The target is a thioredoxin domain-containing protein from Saccharomycetales yeasts: MYSLARSIPRVQLTANVFRNSLRTYVAVGDKIPHTTVYEGSPGNEVDLAEETASGKSIVIGVPGAFSPGCSKSHVPGFIKNVRAFNDKGYQKFFVVAVNDAFVTKAWGDQLLESIAGQQIRFIADPSGAFTKDLDLLFDASKFFGNERSKRYALIVEDGEVKKTFVEPDNTSVEVSSAAKVLDEA

The starting binder is a nanobody: EVQLVESGGGLVEAGGSLRLSCVASGLTDDTIYMAWFRQVPGQEREFVSHINLDTGITYYADSVKGRFTISRDNAKNAMYLQMNELKPDDTAVYYCAALEYFDYSASDPEDYSFWGQGTQVTVSS

This is the structural model for those sequences.
């Protein structure tokens, strides 16, 4: 039975309700989770918390590798602006997709055409566990057949999230575009 | 098949208002975005605004933000663009467009599959 029924102070019930009600995605001040992700192959593990632990980084989440918005607008915007980000001290860029590492590698190889673009690392979150730890999964079953990442960007400094840019409709390239992120970096 | 018919264009003095309408038929659950674009002769179509039909969330080009409002009447299968504080630079042919499937930029006219015929808006100084 509810431990709350007759003897639990209202403060404790309120605290539990507040914890359960704080269902926001990643917020300013949060740390990047240590959840294992992959780069290049399923056997090549990456810890994005360690990769972002020092310096200035941009973490970019996309609904799917090879999909039109990701391939034609969102990621190319960051590729084109790498030098402008470098001028502001951002040297590390991670594109994360709920795909396997073979897919993300092939996608990254297709998109990268310059030395500046090679600062952008393409990261696989095949189970969605990293994206789930950020609370940025959404049900994309209609078009992708599974849960996928909302479209987002994070400004990360010394392992701490400083700004979040999460698409309200999950998928459009509007608030998380490279231009918008650069303007606030 | 999705069919789109715009109306409500015309001549208006600078600082004035117009309301554009787009009546849609043949919308399906696969139609995710409806949008307004505009075009000046000799230029590419320019994004104005879109609405996500699943979430109701709207987005605006920086040049029209605060002045234009996109809205929808689901019962009439209609989309509207309320244009306030019109400027001569807003003079263009305005197009209603529809996009199926969700993972597109929604601001790129080349991603849109269905288009209306356009309605002329002329803003005099």
């Amino acid at each position: 039975m509810y431990s709350l029924a007759r003897s639990i102070p209202r403060v404790q019930l309120t605290a539990n309700v507040f914890r359960n009600s704080l269902r926001t995605y990643v917020a300013v001040g949060d740390k990047i989770p240590h959840t294992t992700v992959y780069e290049g192959s399923p056997g090549n593990e990456v810890d994005l918390a360690e990769e972002t632990a020092s310096g200035k980084s941009i973490v970019i989440g996309v609904p799917g590798a090879f999909s039109p918005g990701c391939s034609k607008s969102h990621v190319p915007g960051f590729i084109k602006n790498v030098r402008a980000f470098n001028d502001k001290g951002y040297q590390k860029f991670f594109v994360v997709a709920v795909n396997d590492a073979f897919v993300t590698k092939a996608w990254g190889d297709q998109l990268l055409e310059s030395i500046a673009g090679q600062q952008i690392r393409f990261i696989a979150d095949p189970s969605g566990a990293f994206t789930k730890d950020l609370d940025l999964l959404f049900d994309a079953s209609k078009f992708f057949g599974n849960e996928r990442s909302k479209r987002y960007a994070l400004i990360v400094e010394d392992g701490e999230v400083k700004k979040t840019f999460v698409e309200p409709d999950n998928t459009s390239v509007e608030v998380s575009s490279a231009a918008k992120v650069l303007d606030e970096a | 098949e999705v069919q789109l018919v715009e109306s409500g264009g015309g001549l208006v003095e600078a600082g004035g208002s117009l309301r554009l309408s787009c009546v849609a038929s043949g919308l399906t659950d696969d139609t995710i975005y409806m949008a307004w674009f505009r075009q000046v002769p000799g230029q590419e179509r320019e994004f104005v605004s879109h609405i996500n039909l699943d979430t109701g969330i709207t987005y605006y080009a920086d040049s029209v933000k605060g002045r234009f409002t996109i809205s929808r009447d689901n019962a009439k299968n209609a989309m509207y663009l309320q244009m306030n504080e019109l400027k001569p630079d807003d003079t263009a042919v305005y197009y209603c467009a529809a996009l199926e499937y969700f993972d597109y930029s929604a601001s790129d006219p080349e991603d849109y599959s269905f288009w209306g015929q356009g309605t002329q808006v002329t803003v005099s100084s």

The site combines the target's helical Pro68, Gly69, Phe143 and Phe144 with Ser67, Arg151 and a loop running through Pro168, Asp169, Thr171 and Glu174. Numbering is sequential along each chain, without an antibody numbering scheme, and residues belong to the binder unless labelled as the target's. All structures and binding effects here are computed, not measured. Each round modifies the best design so far, called the template.

Round 1 makes p.Tyr59Met in CDR2, where the tyrosine lies against target Glu174. Predicted binding is weaker, and the template stands. The variant has no reliable pose, so it is only an inference that a flat ring supports this contact better than a flexible chain.

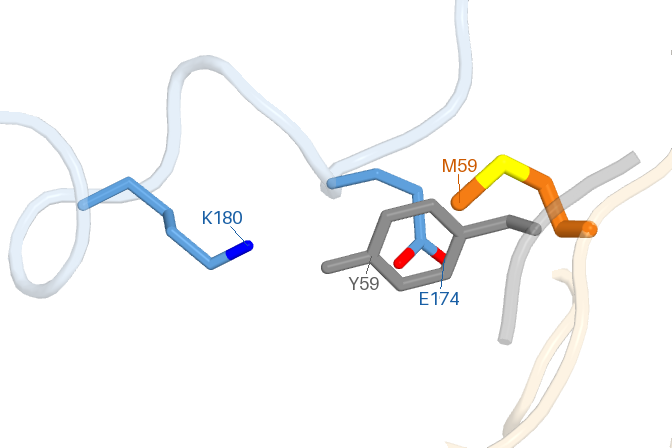
The p.Tyr59Met replacement near target Glu174 and Lys180, with the old side chain gray, the new one orange and target residues blue. These views use one predicted model apiece and draw its polar contacts as dashes; the text follows the consensus of the predictions, so the two can differ.

Round 2 introduces p.Tyr101Ser in CDR3, removing a ring that rests on target Phe143. The replacement is predicted to be helpful and enters the template. Serine makes no lasting contact, so the contacts do not explain the gain.

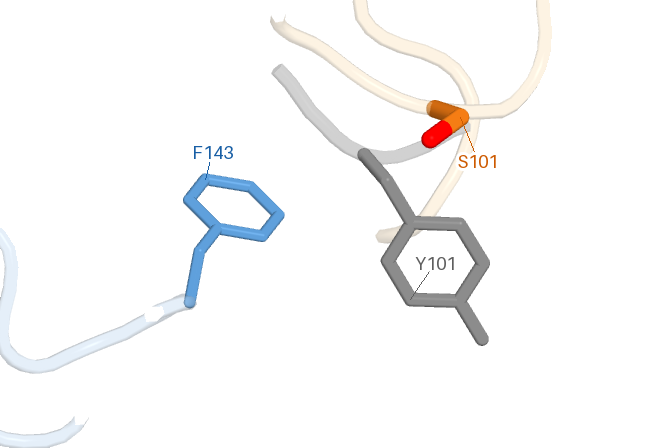
The p.Tyr101Ser replacement beside target Phe143.

In round 3, p.Ile57Val shortens a CDR2 side chain that leans on target Pro168 and Asp169. Predicted affinity increases, and valine is kept. It touches the same residues with one carbon fewer, which suggests a more comfortable fit against this loop.

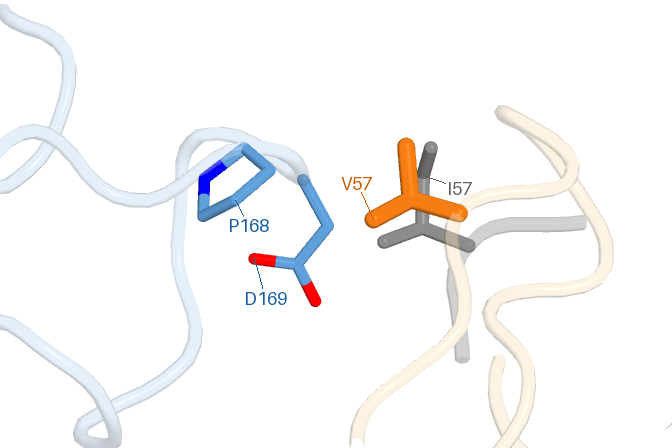
The p.Ile57Val replacement with target Pro168 and Asp169.

Round 4 tests p.Ser107Gly in CDR3, where serine hydrogen-bonds to target Glu174 through both backbone and side chain. Computed binding goes down, so serine stays. Glycine holds no steady contact, probably because it lacks the hydroxyl and loosens the backbone.

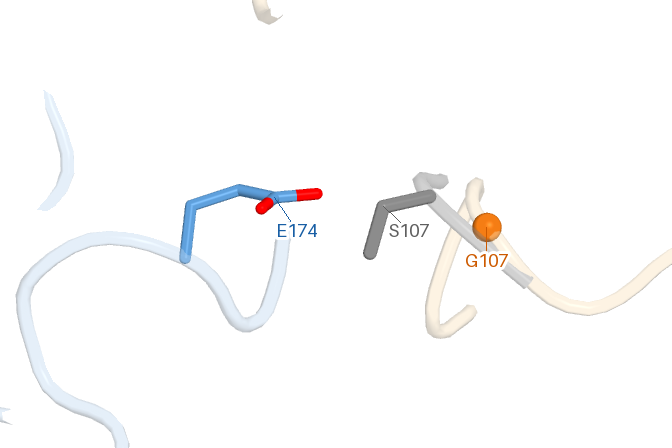
The p.Ser107Gly replacement beside target Glu174.

Round 5 gives the same partner of target Glu174 an amide, with p.Ser107Asn. The predicted effect is negative, and serine again stays. Asparagine keeps a side-chain hydrogen bond but loses the backbone one, although Tyr33 gains a bond to target Ser172. Serine's short reach seems to let hydroxyl and backbone engage the glutamate together.

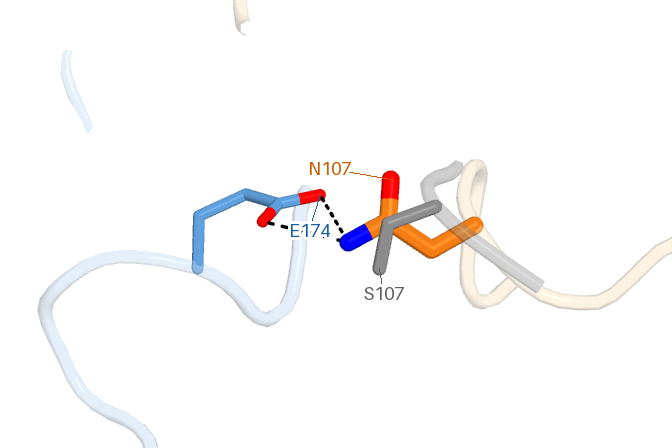
The p.Ser107Asn replacement beside target Glu174.

Round 6 combines p.Val57Ile, p.Tyr104Gly and p.Ser105Met. Val57 contacts target Pro168 and Asp169, while in CDR3 Tyr104 covers target Pro68 and Ser105 grazes target Ser73, Val173 and Glu174. The set is predicted to be harmful and is dropped. Ile57 keeps valine's partners, Gly104 skims target Ser172 and Val173, and Met105 settles against target Ser73 and Val173. This round alone cannot show which replacement is responsible.

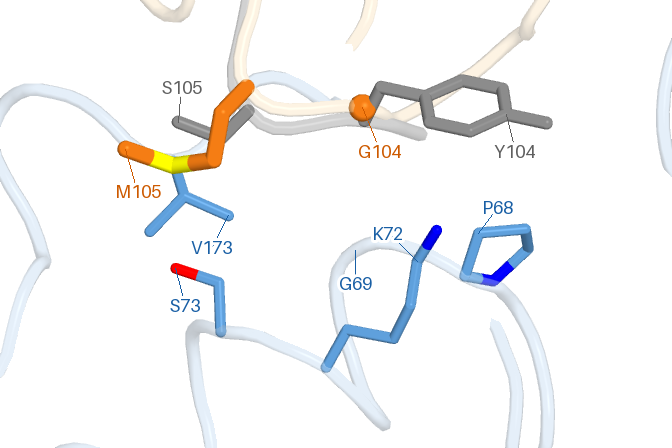
The p.Tyr104Gly and p.Ser105Met replacements with target Pro68, Ser73 and Val173.

In round 7, p.Thr55Glu puts a charge on a CDR2 position that just brushes target Asp169. Predicted affinity decreases sharply, and threonine remains. The glutamate makes only a glancing contact with target Asn170. Repulsion from the nearby aspartate is a plausible cause.

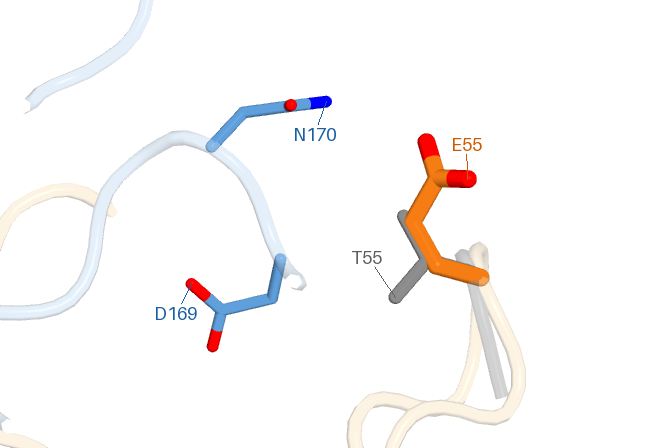
The p.Thr55Glu replacement near target Asp169 and Asn170.

Round 8 joins p.Ile32Tyr, at a CDR1 position touching target Phe143, to p.Tyr104Gly and p.Ser105Met. As before, Tyr104 lies on target Pro68 and Ser105 lightly meets target Ser73, Val173 and Glu174. Predicted binding is stronger, and all three enter the template. Tyr32 retains the phenylalanine contact, Gly104 forms a backbone-to-backbone hydrogen bond with target Val173, and Met105 packs against that valine. Phe102 and Asp103 gain contacts with target Thr171, while the backbone bonds from Asp29 to target Lys142 and Asp103 to target Gly69 disappear. CDR3 appears to sit closer to the target loop, though the credit belongs to the combination.

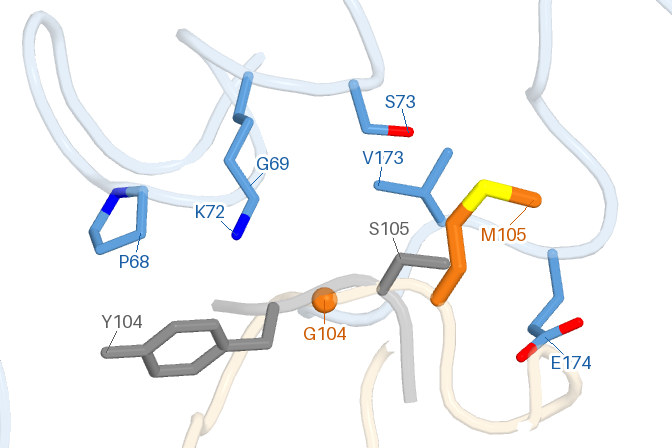
The p.Tyr104Gly and p.Ser105Met replacements with target Pro68, Val173 and Glu174.

Round 9 brings together p.Thr55Val, p.Phe102Met and p.Asp103Ser. Thr55 sits at the edge of target Asp169, and Phe102 nestles among target Phe143, Phe144 and Thr171. Asp103 hydrogen-bonds to target Ser67 and Gly69 and forms a salt bridge with target Arg151. Computed binding goes down steeply, and none is kept. The pose shifts, Val55 presses on target Asp169, and Met102 extends to target Phe138 and Ala140. Ser103 touches target Pro68 and Gly69 but cannot make the salt bridge, a likely cost that is not isolated here.

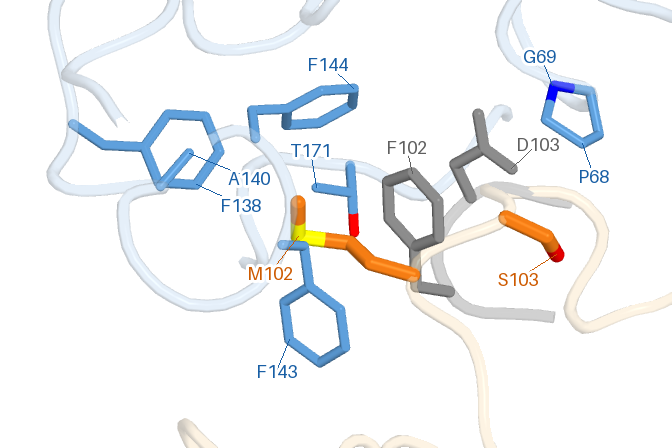
The p.Phe102Met and p.Asp103Ser replacements with target Gly69, Phe143, Phe144 and Thr171.

Round 10 applies p.Val57Ile alone, at the contact with target Pro168 and Asp169. The predicted effect is negative, so valine stays. Isoleucine finds no new partner for its extra carbon, and may also have contributed to the loss in round 6.

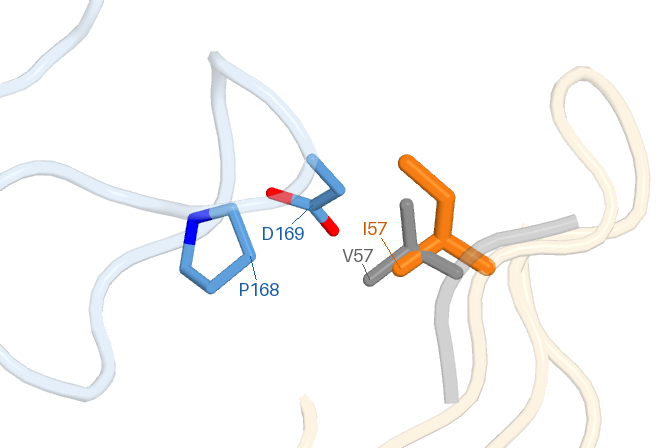
The p.Val57Ile replacement with target Pro168 and Asp169.

In round 11, p.Phe102Pro removes the ring that meets target Phe143, Phe144 and Thr171. Predicted binding is much weaker, leaving the template unchanged. Proline keeps target Phe143 and the backbone bond to target Thr171 but misses target Phe144, and Asn52 loses its bond to target Asp169. Proline is probably too compact to fill this hydrophobic patch.

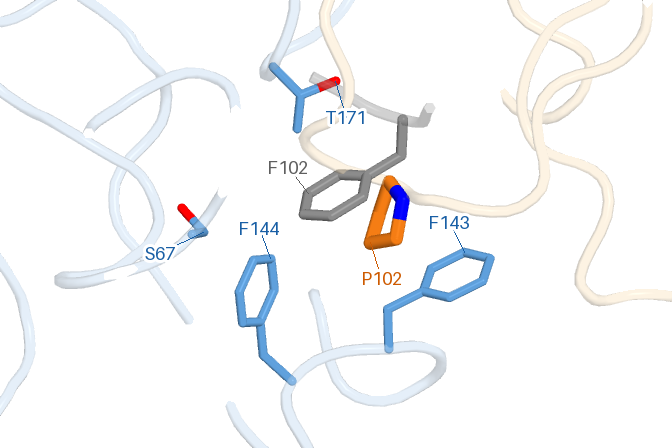
The p.Phe102Pro replacement among target Phe143, Phe144 and Thr171.

Round 12 makes p.Tyr112Met at a CDR3 position with no persistent target contact. Computed binding goes up, and methionine is carried forward. It too stays clear of the target, but Tyr33 gains a hydrogen bond to target Thr171. The benefit may arise indirectly, through the way the loops settle.

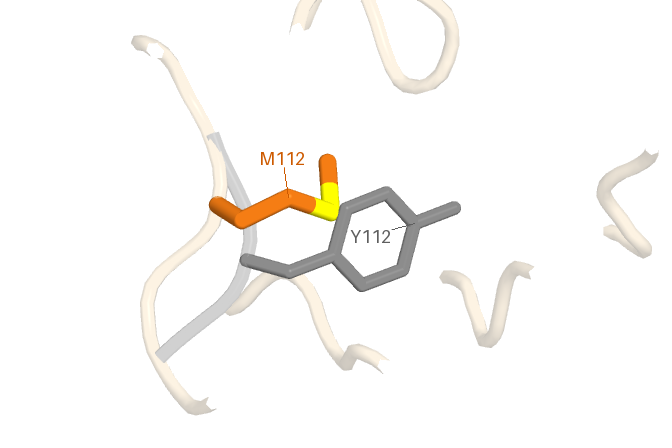
The p.Tyr112Met replacement, with no target residue close enough to draw.

Round 13 tries p.Val57Ile on this updated template, where valine still rests on target Pro168 and Asp169. Predicted affinity decreases, and valine is retained. The partners are again unchanged, reinforcing the inference that the smaller branched side chain fits better.

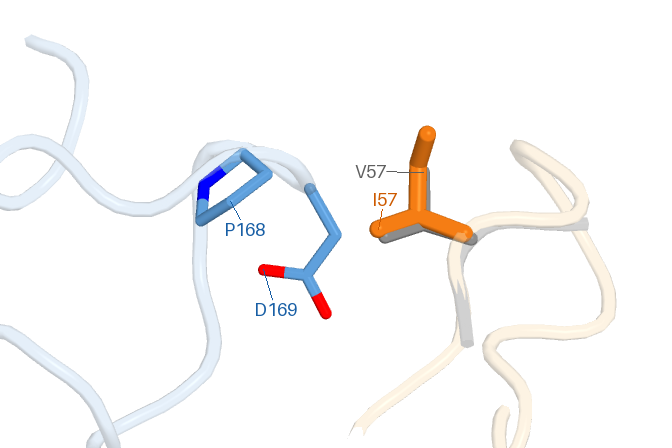
The p.Val57Ile replacement against target Pro168 and Asp169.

Round 14 tests p.Phe102Leu, placing an aliphatic side chain where the ring contacts target Phe143, Phe144 and Thr171. It is predicted to be very harmful and is discarded. Leucine reaches target Phe138 but, like proline, loses target Phe144, and the bond from Asn52 to target Asp169 breaks again. Hydrophobicity alone seems insufficient, since every non-aromatic residue tried here belongs to a much poorer design.

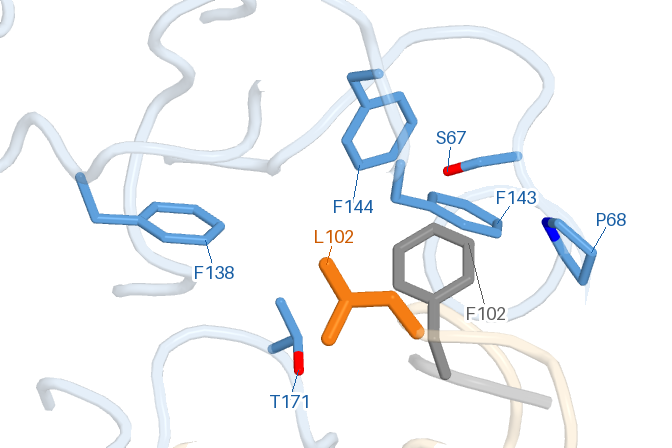
The p.Phe102Leu replacement among target Phe138, Phe143, Phe144 and Thr171.

In round 15, p.Tyr33Ala truncates a CDR1 residue that hydrogen-bonds to target Asp169 and Thr171 and lies against target Ser172. The predicted effect is strongly negative, and tyrosine stays. Alanine makes no stable contact, the pose moves, and Phe102 and Asp103 lose interactions with target Thr171. The tyrosine probably positions the neighbouring loops as well as supplying its own bonds.

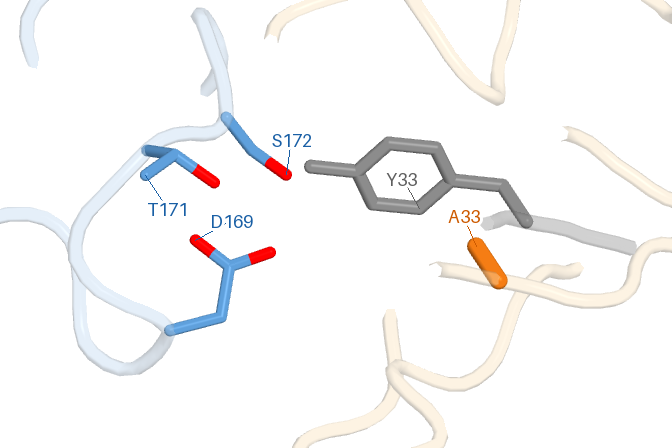
The p.Tyr33Ala replacement with target Asp169, Thr171 and Ser172.

Round 16 combines p.Val57Pro, p.Tyr59Ala and p.Ser101Gly. Val57 meets target Pro168 and Asp169, Tyr59 meets target Glu174, and Ser101 is in faint contact with target Pro68. Predicted affinity decreases greatly, and the set is rejected. No dependable pose emerges. Disturbed CDR2 packing is a reasonable explanation, but the individual effects cannot be separated.

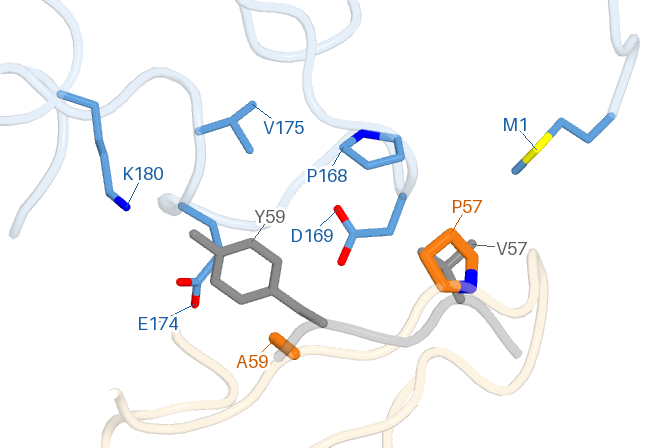
The p.Val57Pro and p.Tyr59Ala replacements near target Pro168, Asp169 and Glu174.

Round 17 restores a starting residue with p.Gly104Tyr, where glycine's backbone bonds to that of target Val173. Computed binding goes down markedly, so glycine remains. The model cannot place this variant with confidence. Although the starting design accommodates tyrosine, the remodelled loop may have no room for it or may need a conformation that glycine adopts more easily.

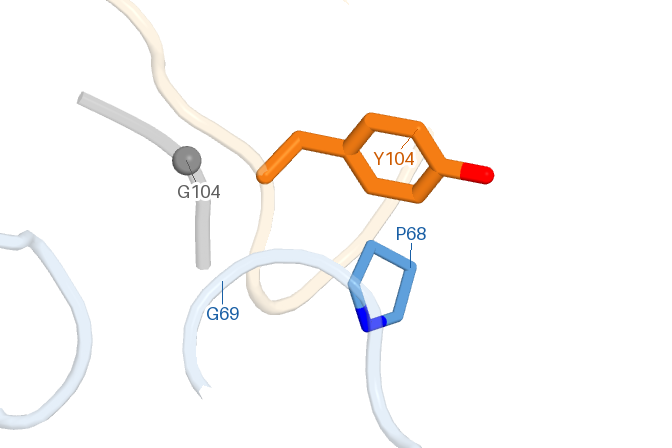
The p.Gly104Tyr replacement near target Pro68 and Gly69.

Round 18 neutralizes a CDR3 charge with p.Asp111Asn. This aspartate pairs with target Lys72 in the starting design but has no steady contact in the template. Predicted binding is stronger, and asparagine is adopted. It brushes target Ser73, and Asp103 adds a backbone hydrogen bond to target Arg151. Shedding an unpaired charge may help the loop settle.

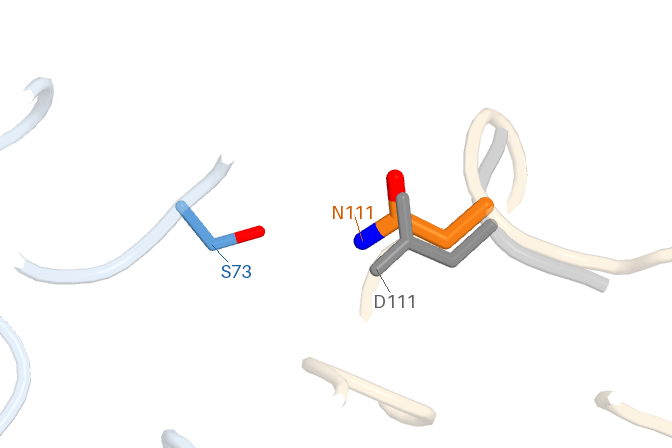
The p.Asp111Asn replacement beside target Ser73.

The best design carries p.Ile32Tyr, p.Ile57Val, p.Tyr101Ser, p.Tyr104Gly, p.Ser105Met, p.Asp111Asn and p.Tyr112Met. Its interface is modelled with confidence, and its predicted binding is far stronger than that of the starting nanobody: EVQLVESGGGLVEAGGSLRLSCVASGLTDDTYYMAWFRQVPGQEREFVSHINLDTGVTYYADSVKGRFTISRDNAKNAMYLQMNELKPDDTAVYYCAALESFDGMASDPENMSFWGQGTQVTVSS

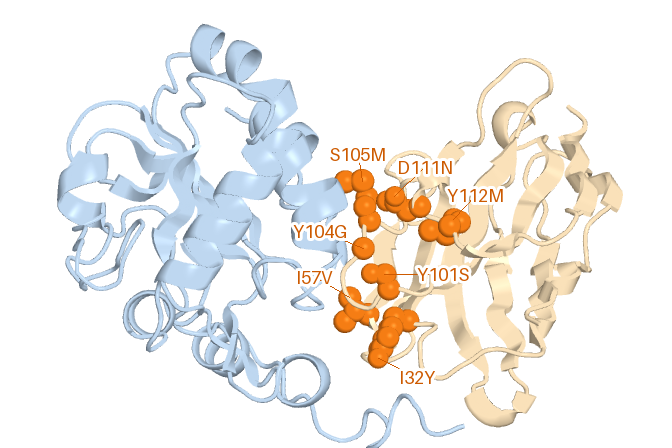
The whole final complex, with the target pale blue, the binder pale orange and side chains that differ from the start as orange spheres.

The predictions favor a binder that fits both the target's phenylalanine patch and its acidic loop. The patch calls for an aromatic ring at binder position 102, flanked in the best design by Tyr32. The loop favors Tyr33 bonding to target Asp169 and Thr171, a compact Val57 against target Pro168, and Ser107 and Tyr59 at target Glu174. Gly104 allows backbone pairing with target Val173, with Met105 packed alongside. Asp103 supplies a negative charge for target Arg151, although it is never tested alone. At the margins, the predictions prefer serine at 101, asparagine at 111 and methionine at 112. They disfavor a non-aromatic residue at 102, loss of the ring at 33 or 59, isoleucine at 57, glutamate at 55, glycine or asparagine at 107, and a return to tyrosine at 104 once the loop is remodelled.